# Designing a minibinder against the mercuric resistance operon regulatory protein

The target is the mercuric resistance operon regulatory protein from Bacillales.

Target sequence: MNGLTISQIAKASNVNIETVRYYEKRGLISEPPRTESGYRMFSEEVIQDIQFIKRAQDIGFTLEEIKTLVIASHNEDFHSEEIYEFAMNKIHEIEKKIHDFNHMKSLLGDLAAKCPGSGVPKDQCPIITNLSKGKIEDG

Starting binder: DEAGDELFDFAESLARELAERADNEFASPRLLDELLRRVREFARERGIDSEGGRDMARLMFRDFALEAARRQ

The two are predicted to dock like this:
Amino acid sequence: MNGLTISQIAKASNVNIETVRYYEKRGLISEPPRTESGYRMFSEEVIQDIQFIKRAQDIGFTLEEIKTLVIASHNEDFHSEEIYEFAMNKIHEIEKKIHDFNHMKSLLGDLAAKCPGSGVPKDQCPIITNLSKGKIEDG
Amino acid sequence: DEAGDELFDFAESLARELAERADNEFASPRLLDELLRRVREFARERGIDSEGGRDMARLMFRDFALEAARRQ
């Protein structure tokens, strides 16, 4: 009675059933107990695990990295030091990406500030001129 | 069912193969398009819906490509 079918999990998680089966195959969600009729009976908490998996993939975690985090979150005996180092390494990777995006944002912002705006021919816009040369320059 | 399992296995095998060839950033969009087209054709030949399989294949491709890029 407290279990959910794979179809219910997929609908609640806004993913296709195939995705739920793949996460189970990869070990990101535990193999659920089965009913007497043989159907999978998933815990409602699986919905939140799937939502976490989706978010982690979006920010660049591999499924193997996510598997490590999910298993650790359900295992009180897992060493917190290993999880901490794992998370800090990923945080540093994310920080580098943020730094690069901020740099790119600043360069485009500088070029856009030199562009006269709408209604101006593209040959008078520094964004086009600098990109056409294959580099971005100050000035 | 058996048709869905065959689609799953096809999509996974193909996604892995194509992701290994996607080391060049400019090749990745074309390889993803090829993956999704072939998954759709595979599903059509077997009379099954391809939407879920294509979404799954996209996810597989992204994961496999990220793993391949880290080996370089």
């Amino acid at each position: 009675m407290n279990g959910l079918t794979i179809s219910q999990i997929a609908k609640a998680s806004n993913v296709n059933i195939e995705t739920v089966r793949y996460y189970e195959k990869r070990g990101l969600i535990s193999e659920p107990p089965r009913t007497e009729s043989g159907y999978r009976m998933f815990s409602e908490e699986v919905i939140q695990d799937i939502q976490f998996i989706k978010r982690a993939q979006d920010i660049g975690f591999t499924l193997e990295e996510i598997k490590t985090l999910v298993i650790a979150s359900h295992n009180e005996d897992f060493h917190s030091e290993e999880i901490y180092e794992f998370a800090m390494n990923k945080i540093h990777e994310i920080e580098k990406k943020i730094h690069d995006f901020n740099h790119m944002k600043s360069l485009l912002g500088d070029l856009a500030a030199k562009c006269p705006g709408s209604g101006v021919p593209k040959d008078q816009c520094p964004i086009i001129t600098n990109l056409s040369k294959g580099k971005i320059e100050d000035g | 069912d058996e048709a869905g399992d065959e689609l799953f296995d096809f999509a996974e095998s193909l996604a892995r193969e194509l992701a290994e060839r996607a080391d060049n950033e400019f090749a990745s969009p074309r390889l993803l398009d090829e993956l999704l087209r072939r998954v759709r054709e595979f599903a059509r030949e077997r009379g099954i819906d391809s939407e879920g399989g294509r979404d799954m294949a996209r996810l597989m491709f992204r994961d496999f490509a990220l793993e391949a890029a880290r080996r370089q």

Every structure and outcome here is a computer prediction, and none has been checked by experiment.

1. Problem: Binder F8, in helix 1, rests against target Y22 and K25. In helix 3, D55 hydrogen-bonds to target N16, while D63 forms a salt bridge with target R26 and meets target L63 through packing and a backbone hydrogen bond. What does F8L/D55A/D63I do? Solution: The variant is predicted to bind worse than the starting design, which stays as the parent sequence. It has no reliable placement on the target. Losing the polar contacts of the aspartates may be responsible, but the three mutations cannot be judged separately.

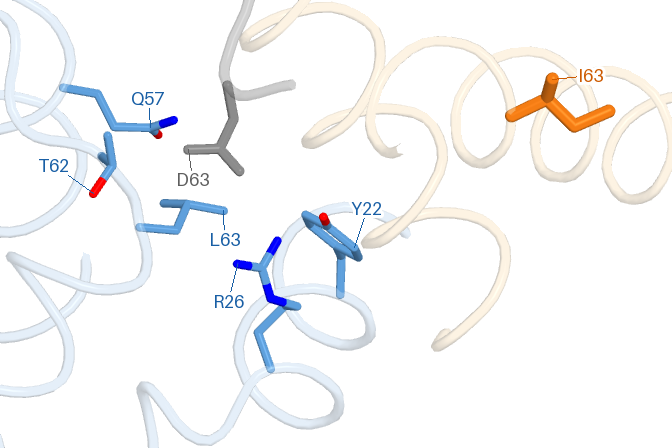
D63I overlaid on the parent's pose near target Y22, R26 and L63, with the old side chain gray, the new one orange and target residues blue. The close-ups each come from a single predicted structure, whose polar contacts are dashed; the text counts only contacts that most of the models share.

2. Problem: Binder D23 lies in a loop and makes no lasting contact with the target. Does D23H matter? Solution: It scores level with the parent sequence and is not kept. Histidine finds no steady partner either, which probably explains the indifference.

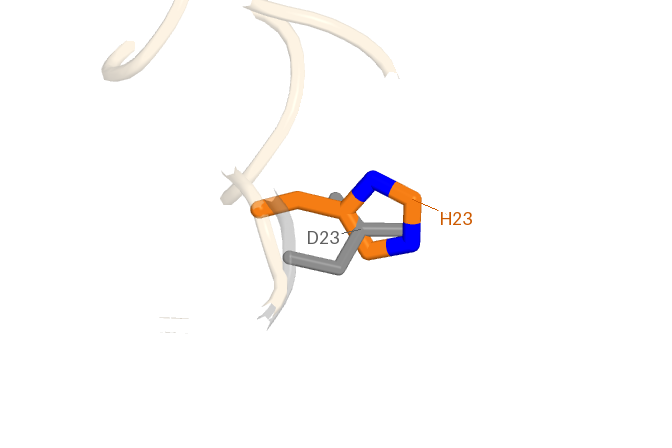
D23H, with no target residue near enough to draw.

3. Problem: Binder E12, in helix 1, only grazes target Y22 and K25. How does E12A fare? Solution: It is a poorer predicted binder and is dropped. The model no longer settles on a pose. Such faint contacts hardly explain this, though alanine may leave the edge of the interface underfilled.

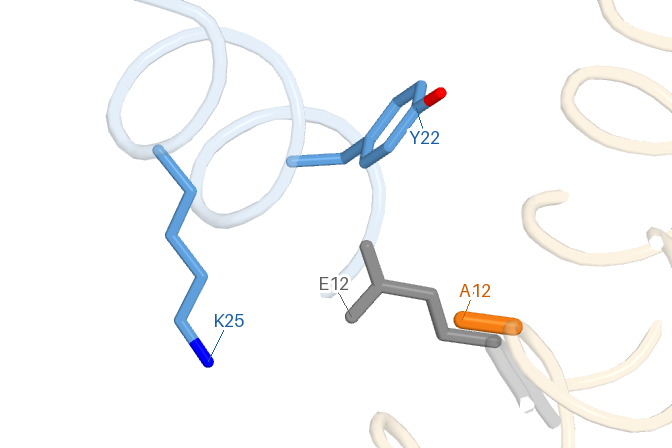
E12A beside target Y22 and K25.

4. Problem: Binder F8 lies against target Y22 and K25, neighboring D9 brushes that lysine, and D63 pairs with target R26. What follows from F8Y/D9A/D63E? Solution: The predicted effect is negative, so the parent sequence stands. The complex has no trustworthy pose. Glutamate keeps the charge at 63 but reaches farther, which could spoil the fit, although either helix 1 mutation could also be to blame.

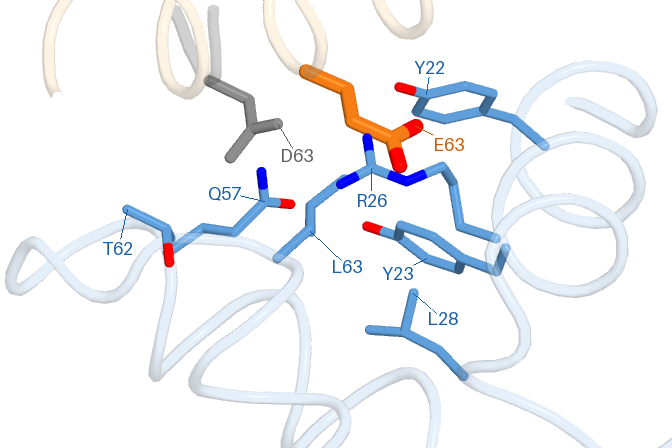
D63E overlaid on the parent's pose, among target residues including Y22, R26 and L63.

5. Problem: Binder D63 engages both target R26 and target L63. What happens with D63M alone? Solution: It scores below the parent sequence and is discarded. Again the binder's position is uncertain. Methionine can neither pair with arginine nor match aspartate's hydrogen bonding, suggesting that these polar contacts help locate helix 3.

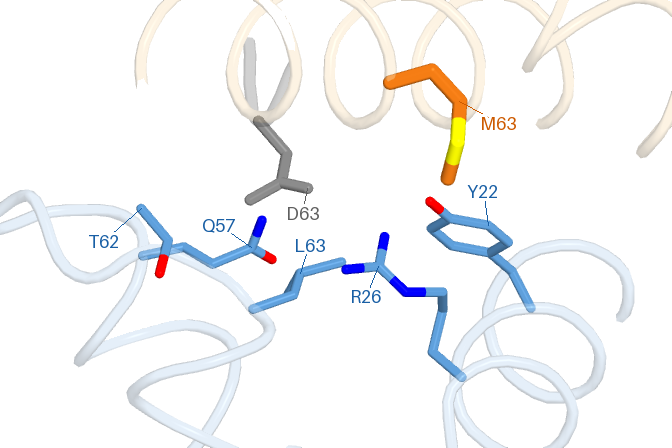
D63M overlaid on the parent's pose near target R26, T62 and L63.

6. Problem: Binder R70, near the end of helix 3, forms salt bridges with target E65 and E93, hydrogen-bonds to the target's G60 backbone and leans on its T62. It also sits close to the target's positively charged K90. What is the effect of R70Q? Solution: The mutation is predicted to boost binding and enters the parent sequence. Q70 hydrogen-bonds to both glutamates and packs against target E93, while binder F26 gains contact with target M104. A neutral amide plausibly suits this patch of mixed charge, engaging the acids without repelling the lysine.

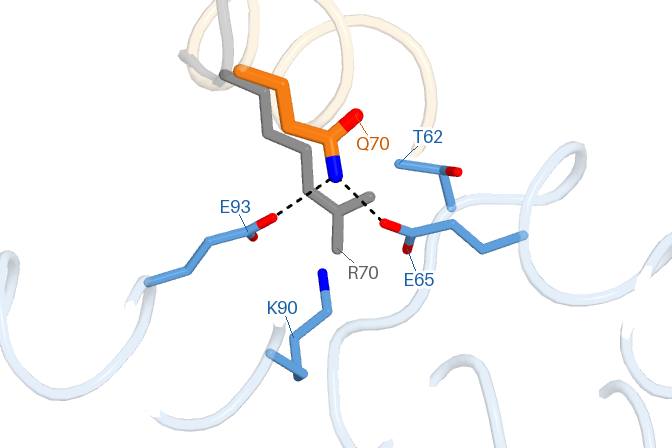
R70Q among target T62, E65, K90 and E93.

7. Problem: Binder L59, in helix 3, nestles against target Y22, Y23 and Q57. What comes of L59V? Solution: This variant is predicted to bind far better and becomes the parent sequence. V59 still touches target Y22 and makes a backbone hydrogen bond with target Q57, while binder D55 loses its bond to target N16. The smaller side chain may let the helix seat more comfortably, though the contacts alone do not account for so large a gain.

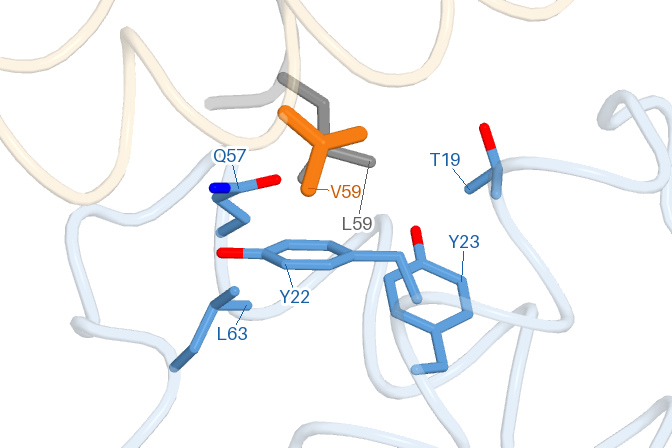
L59V surrounded by target T19, Y22, Y23, Q57 and L63.

8. Problem: In the binder's loop, E25 forms a salt bridge with target K97 and touches target F101. How does E25P compare? Solution: Predicted binding is essentially unchanged, and the mutation is set aside. Proline gives up the salt bridge but stays against F101, so the charge pair appears dispensable.

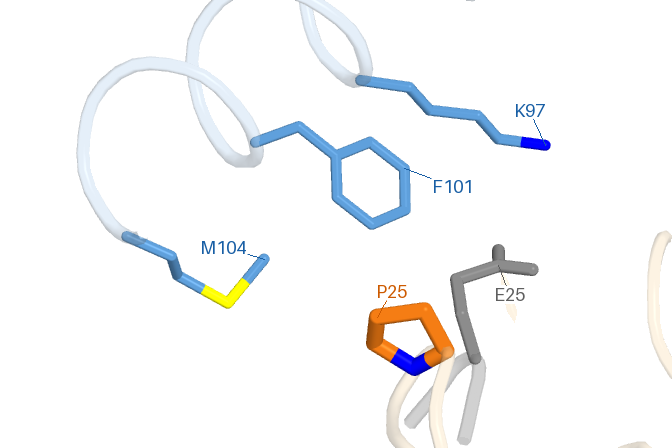
E25P near target K97, F101 and M104.

9. Problem: Binder D23 has no steady partner, and E25 meets target K97 and F101. R62, in helix 3, pairs with target D58, packs against target Q57 and hydrogen-bonds to its backbone. What does D23H/E25P/R62Q yield? Solution: It scores about the same as the parent sequence, which remains. H23 stays free, and Q62 retains only the packing on target Q57. P25 touches target F101 and M104, while binder F26 leaves M104. The lost salt bridges seem to contribute little.

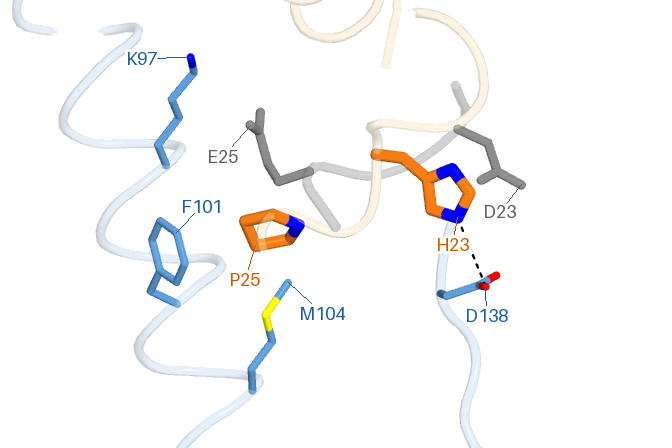
E25P and D23H, with target K97, F101, M104 and D138.

10. Problem: Binder R62 contacts target Q57 and D58. What does R62Q do by itself? Solution: The predicted effect is neutral, and it is not adopted. Glutamine lies against Q57 without the hydrogen bond or the salt bridge to D58, implying that neither is essential.

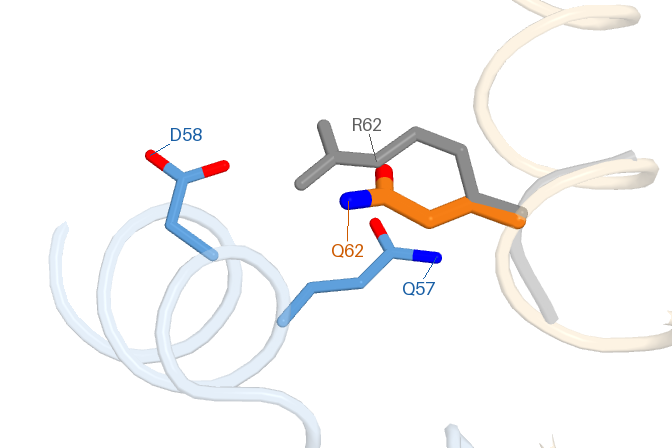
R62Q next to target Q57 and D58.

11. Problem: Binder G52, early in helix 3, skims target N16 and E18. How does G52N turn out? Solution: It is predicted to diminish binding and is rejected. Asparagine makes only a glancing contact with E18. A side chain may crowd this approach to the target, but the contacts offer no clear cause.

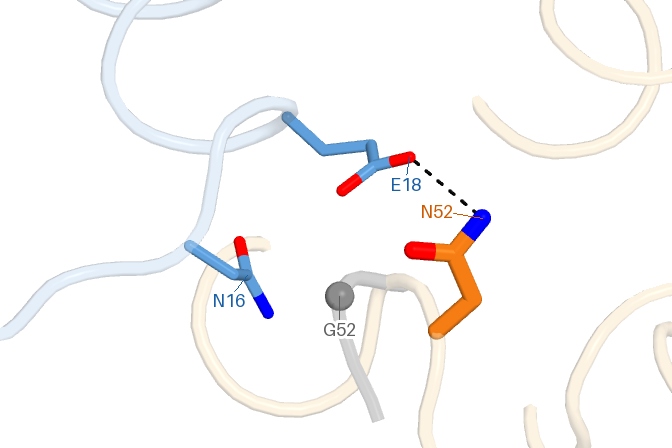
G52N facing target N16 and E18.

12. Problem: Binder E25 meets target K97 and F101. In helix 3, D55 now hydrogen-bonds to target T19, and E67 rests on target T62. What is the result of E25V/D55S/E67R? Solution: The variant scores far below the parent sequence and goes no further. V25 loses steady contact with the target, and S55 hydrogen-bonds to and packs against target N16. R67 still touches target T62 but brings positive charge close to target R26. That repulsion is a plausible cause, as is the lost loop packing, and this round cannot separate the mutations.

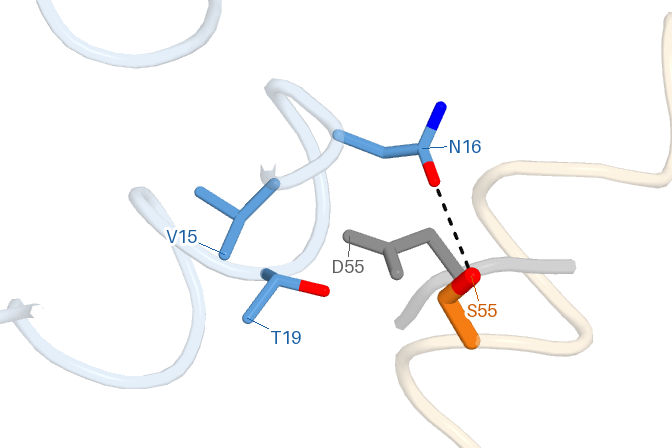
D55S beside target V15, N16 and T19.

13. Problem: Binder E51, in helix 3, scarcely reaches target N16. Does E51D change anything? Solution: Predicted binding holds steady, and E51 stays. Aspartate keeps both the charge and the marginal contact, so the target probably senses little difference.

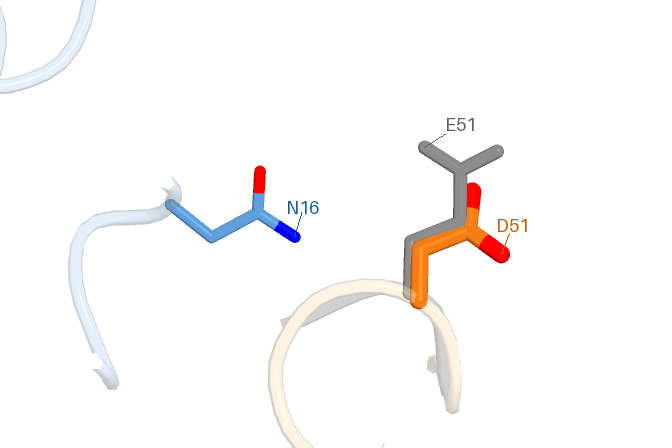
E51D near target N16.

14. Problem: Binder F8 sits against target Y22 and K25, D23 has no steady partner, and E25 contacts target K97 and F101. How does F8M/D23H/E25P fare? Solution: It is a better predicted binder, and all three mutations join the parent sequence. M8 packs against target R21 as well as Y22 and K25, and binder D5 and D9 gain salt bridges to target R21 and K25, respectively. H23 remains free, while P25 touches target F101 and M104, the latter in place of binder F26. Since the loop mutations were neutral earlier, flexible methionine may be helping helix 1 settle, but F8M is never tested alone.

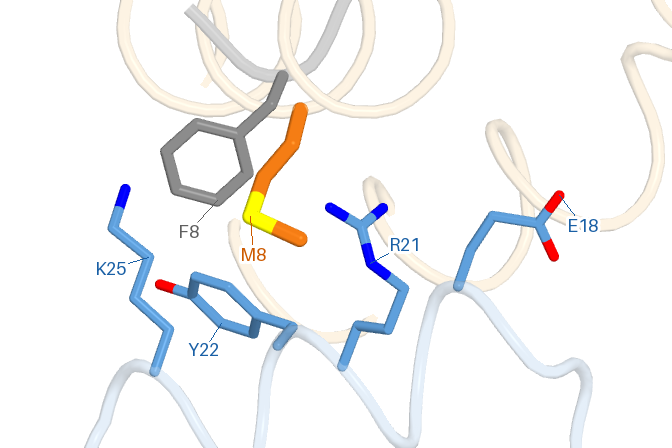
F8M among target E18, R21, Y22 and K25.

15. Problem: Binder D63 still pairs with target R26 and bonds to the backbone of target L63. What does D63M do in this parent sequence? Solution: It is predicted to bind far worse, and aspartate stays. No dependable pose emerges. As in round 5, a nonpolar side chain apparently cannot replace these polar contacts, even with gains elsewhere in the interface.

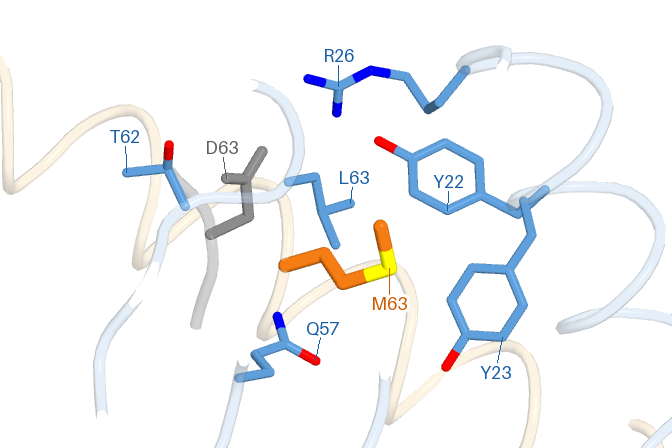
D63M overlaid on the parent's pose, among target residues including Y23, R26 and L63.

16. Problem: Binder R62 continues to engage target Q57 and D58. How does R62Q compare now? Solution: It scores on a par with the parent sequence and is left out. Glutamine keeps both the packing and the backbone hydrogen bond with Q57. Only the salt bridge goes, and once more it seems optional.

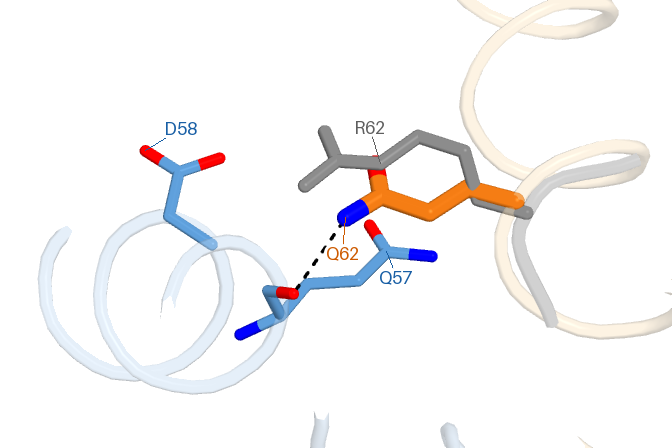
R62Q alongside target Q57 and D58.

17. Problem: Binder E12 now forms a salt bridge with target K25. What is the effect of E12F? Solution: The two are comparable predicted binders, so E12 remains. Phenylalanine trades the salt bridge for packing against target Y22. Taken with round 3, this suggests that the position needs a side chain large enough to reach the target more than it needs a charge.

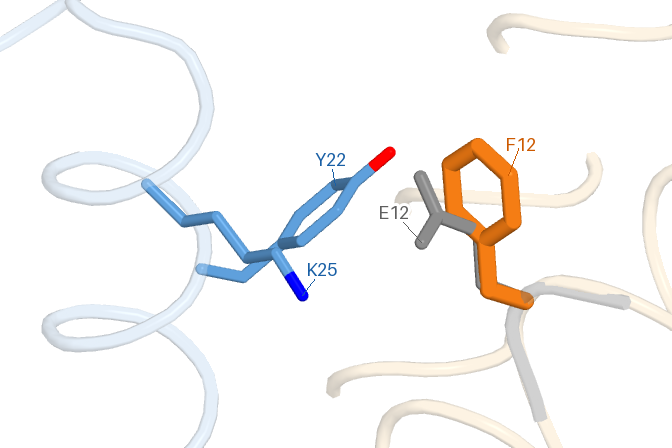
E12F next to target Y22 and K25.

The best design is the parent sequence from round 14, carrying F8M/D23H/E25P/L59V/R70Q. It is predicted to bind far better than the starting design, with a confidently modelled interface.

Final binder: DEAGDELMDFAESLARELAERAHNPFASPRLLDELLRRVREFARERGIDSEGGRDMARVMFRDFALEAAQRQ

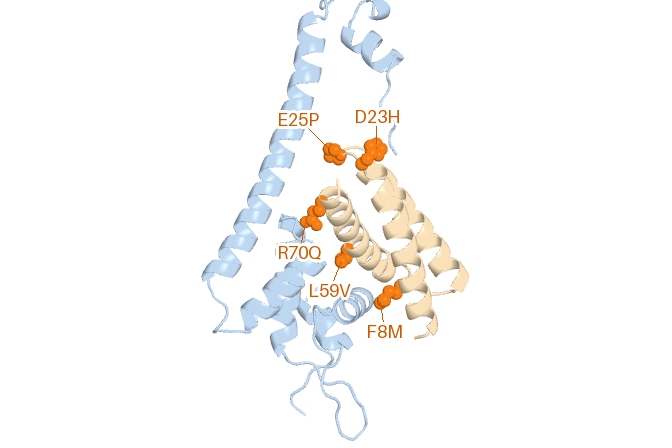
The final complex, with the target pale blue, the binder pale orange and the side chains that differ from the start as orange spheres.

For this target, the predictions favor nonpolar packing around its Y22, supplied by binder M8, M56, V59 and M60, with valine clearly preferred to leucine at 59. They favor aspartate at binder position 63, facing target R26 and the L63 backbone, and neutral glutamine over arginine at 70, among target E65, K90 and E93. Around this core, the binder's helix 1 acids pair with target R21 and K25, and its P25 and F26 cover target F101, although those contacts are not shown to be individually necessary. Binder positions 23, 51 and 62 tolerate the substitutions tried, and 12 accepts glutamate or phenylalanine. The predictions argue against replacing D63, especially with a nonpolar residue, and against alanine at 12 or asparagine at 52. More tentatively, they also disfavor a positive charge at 67, close to target R26.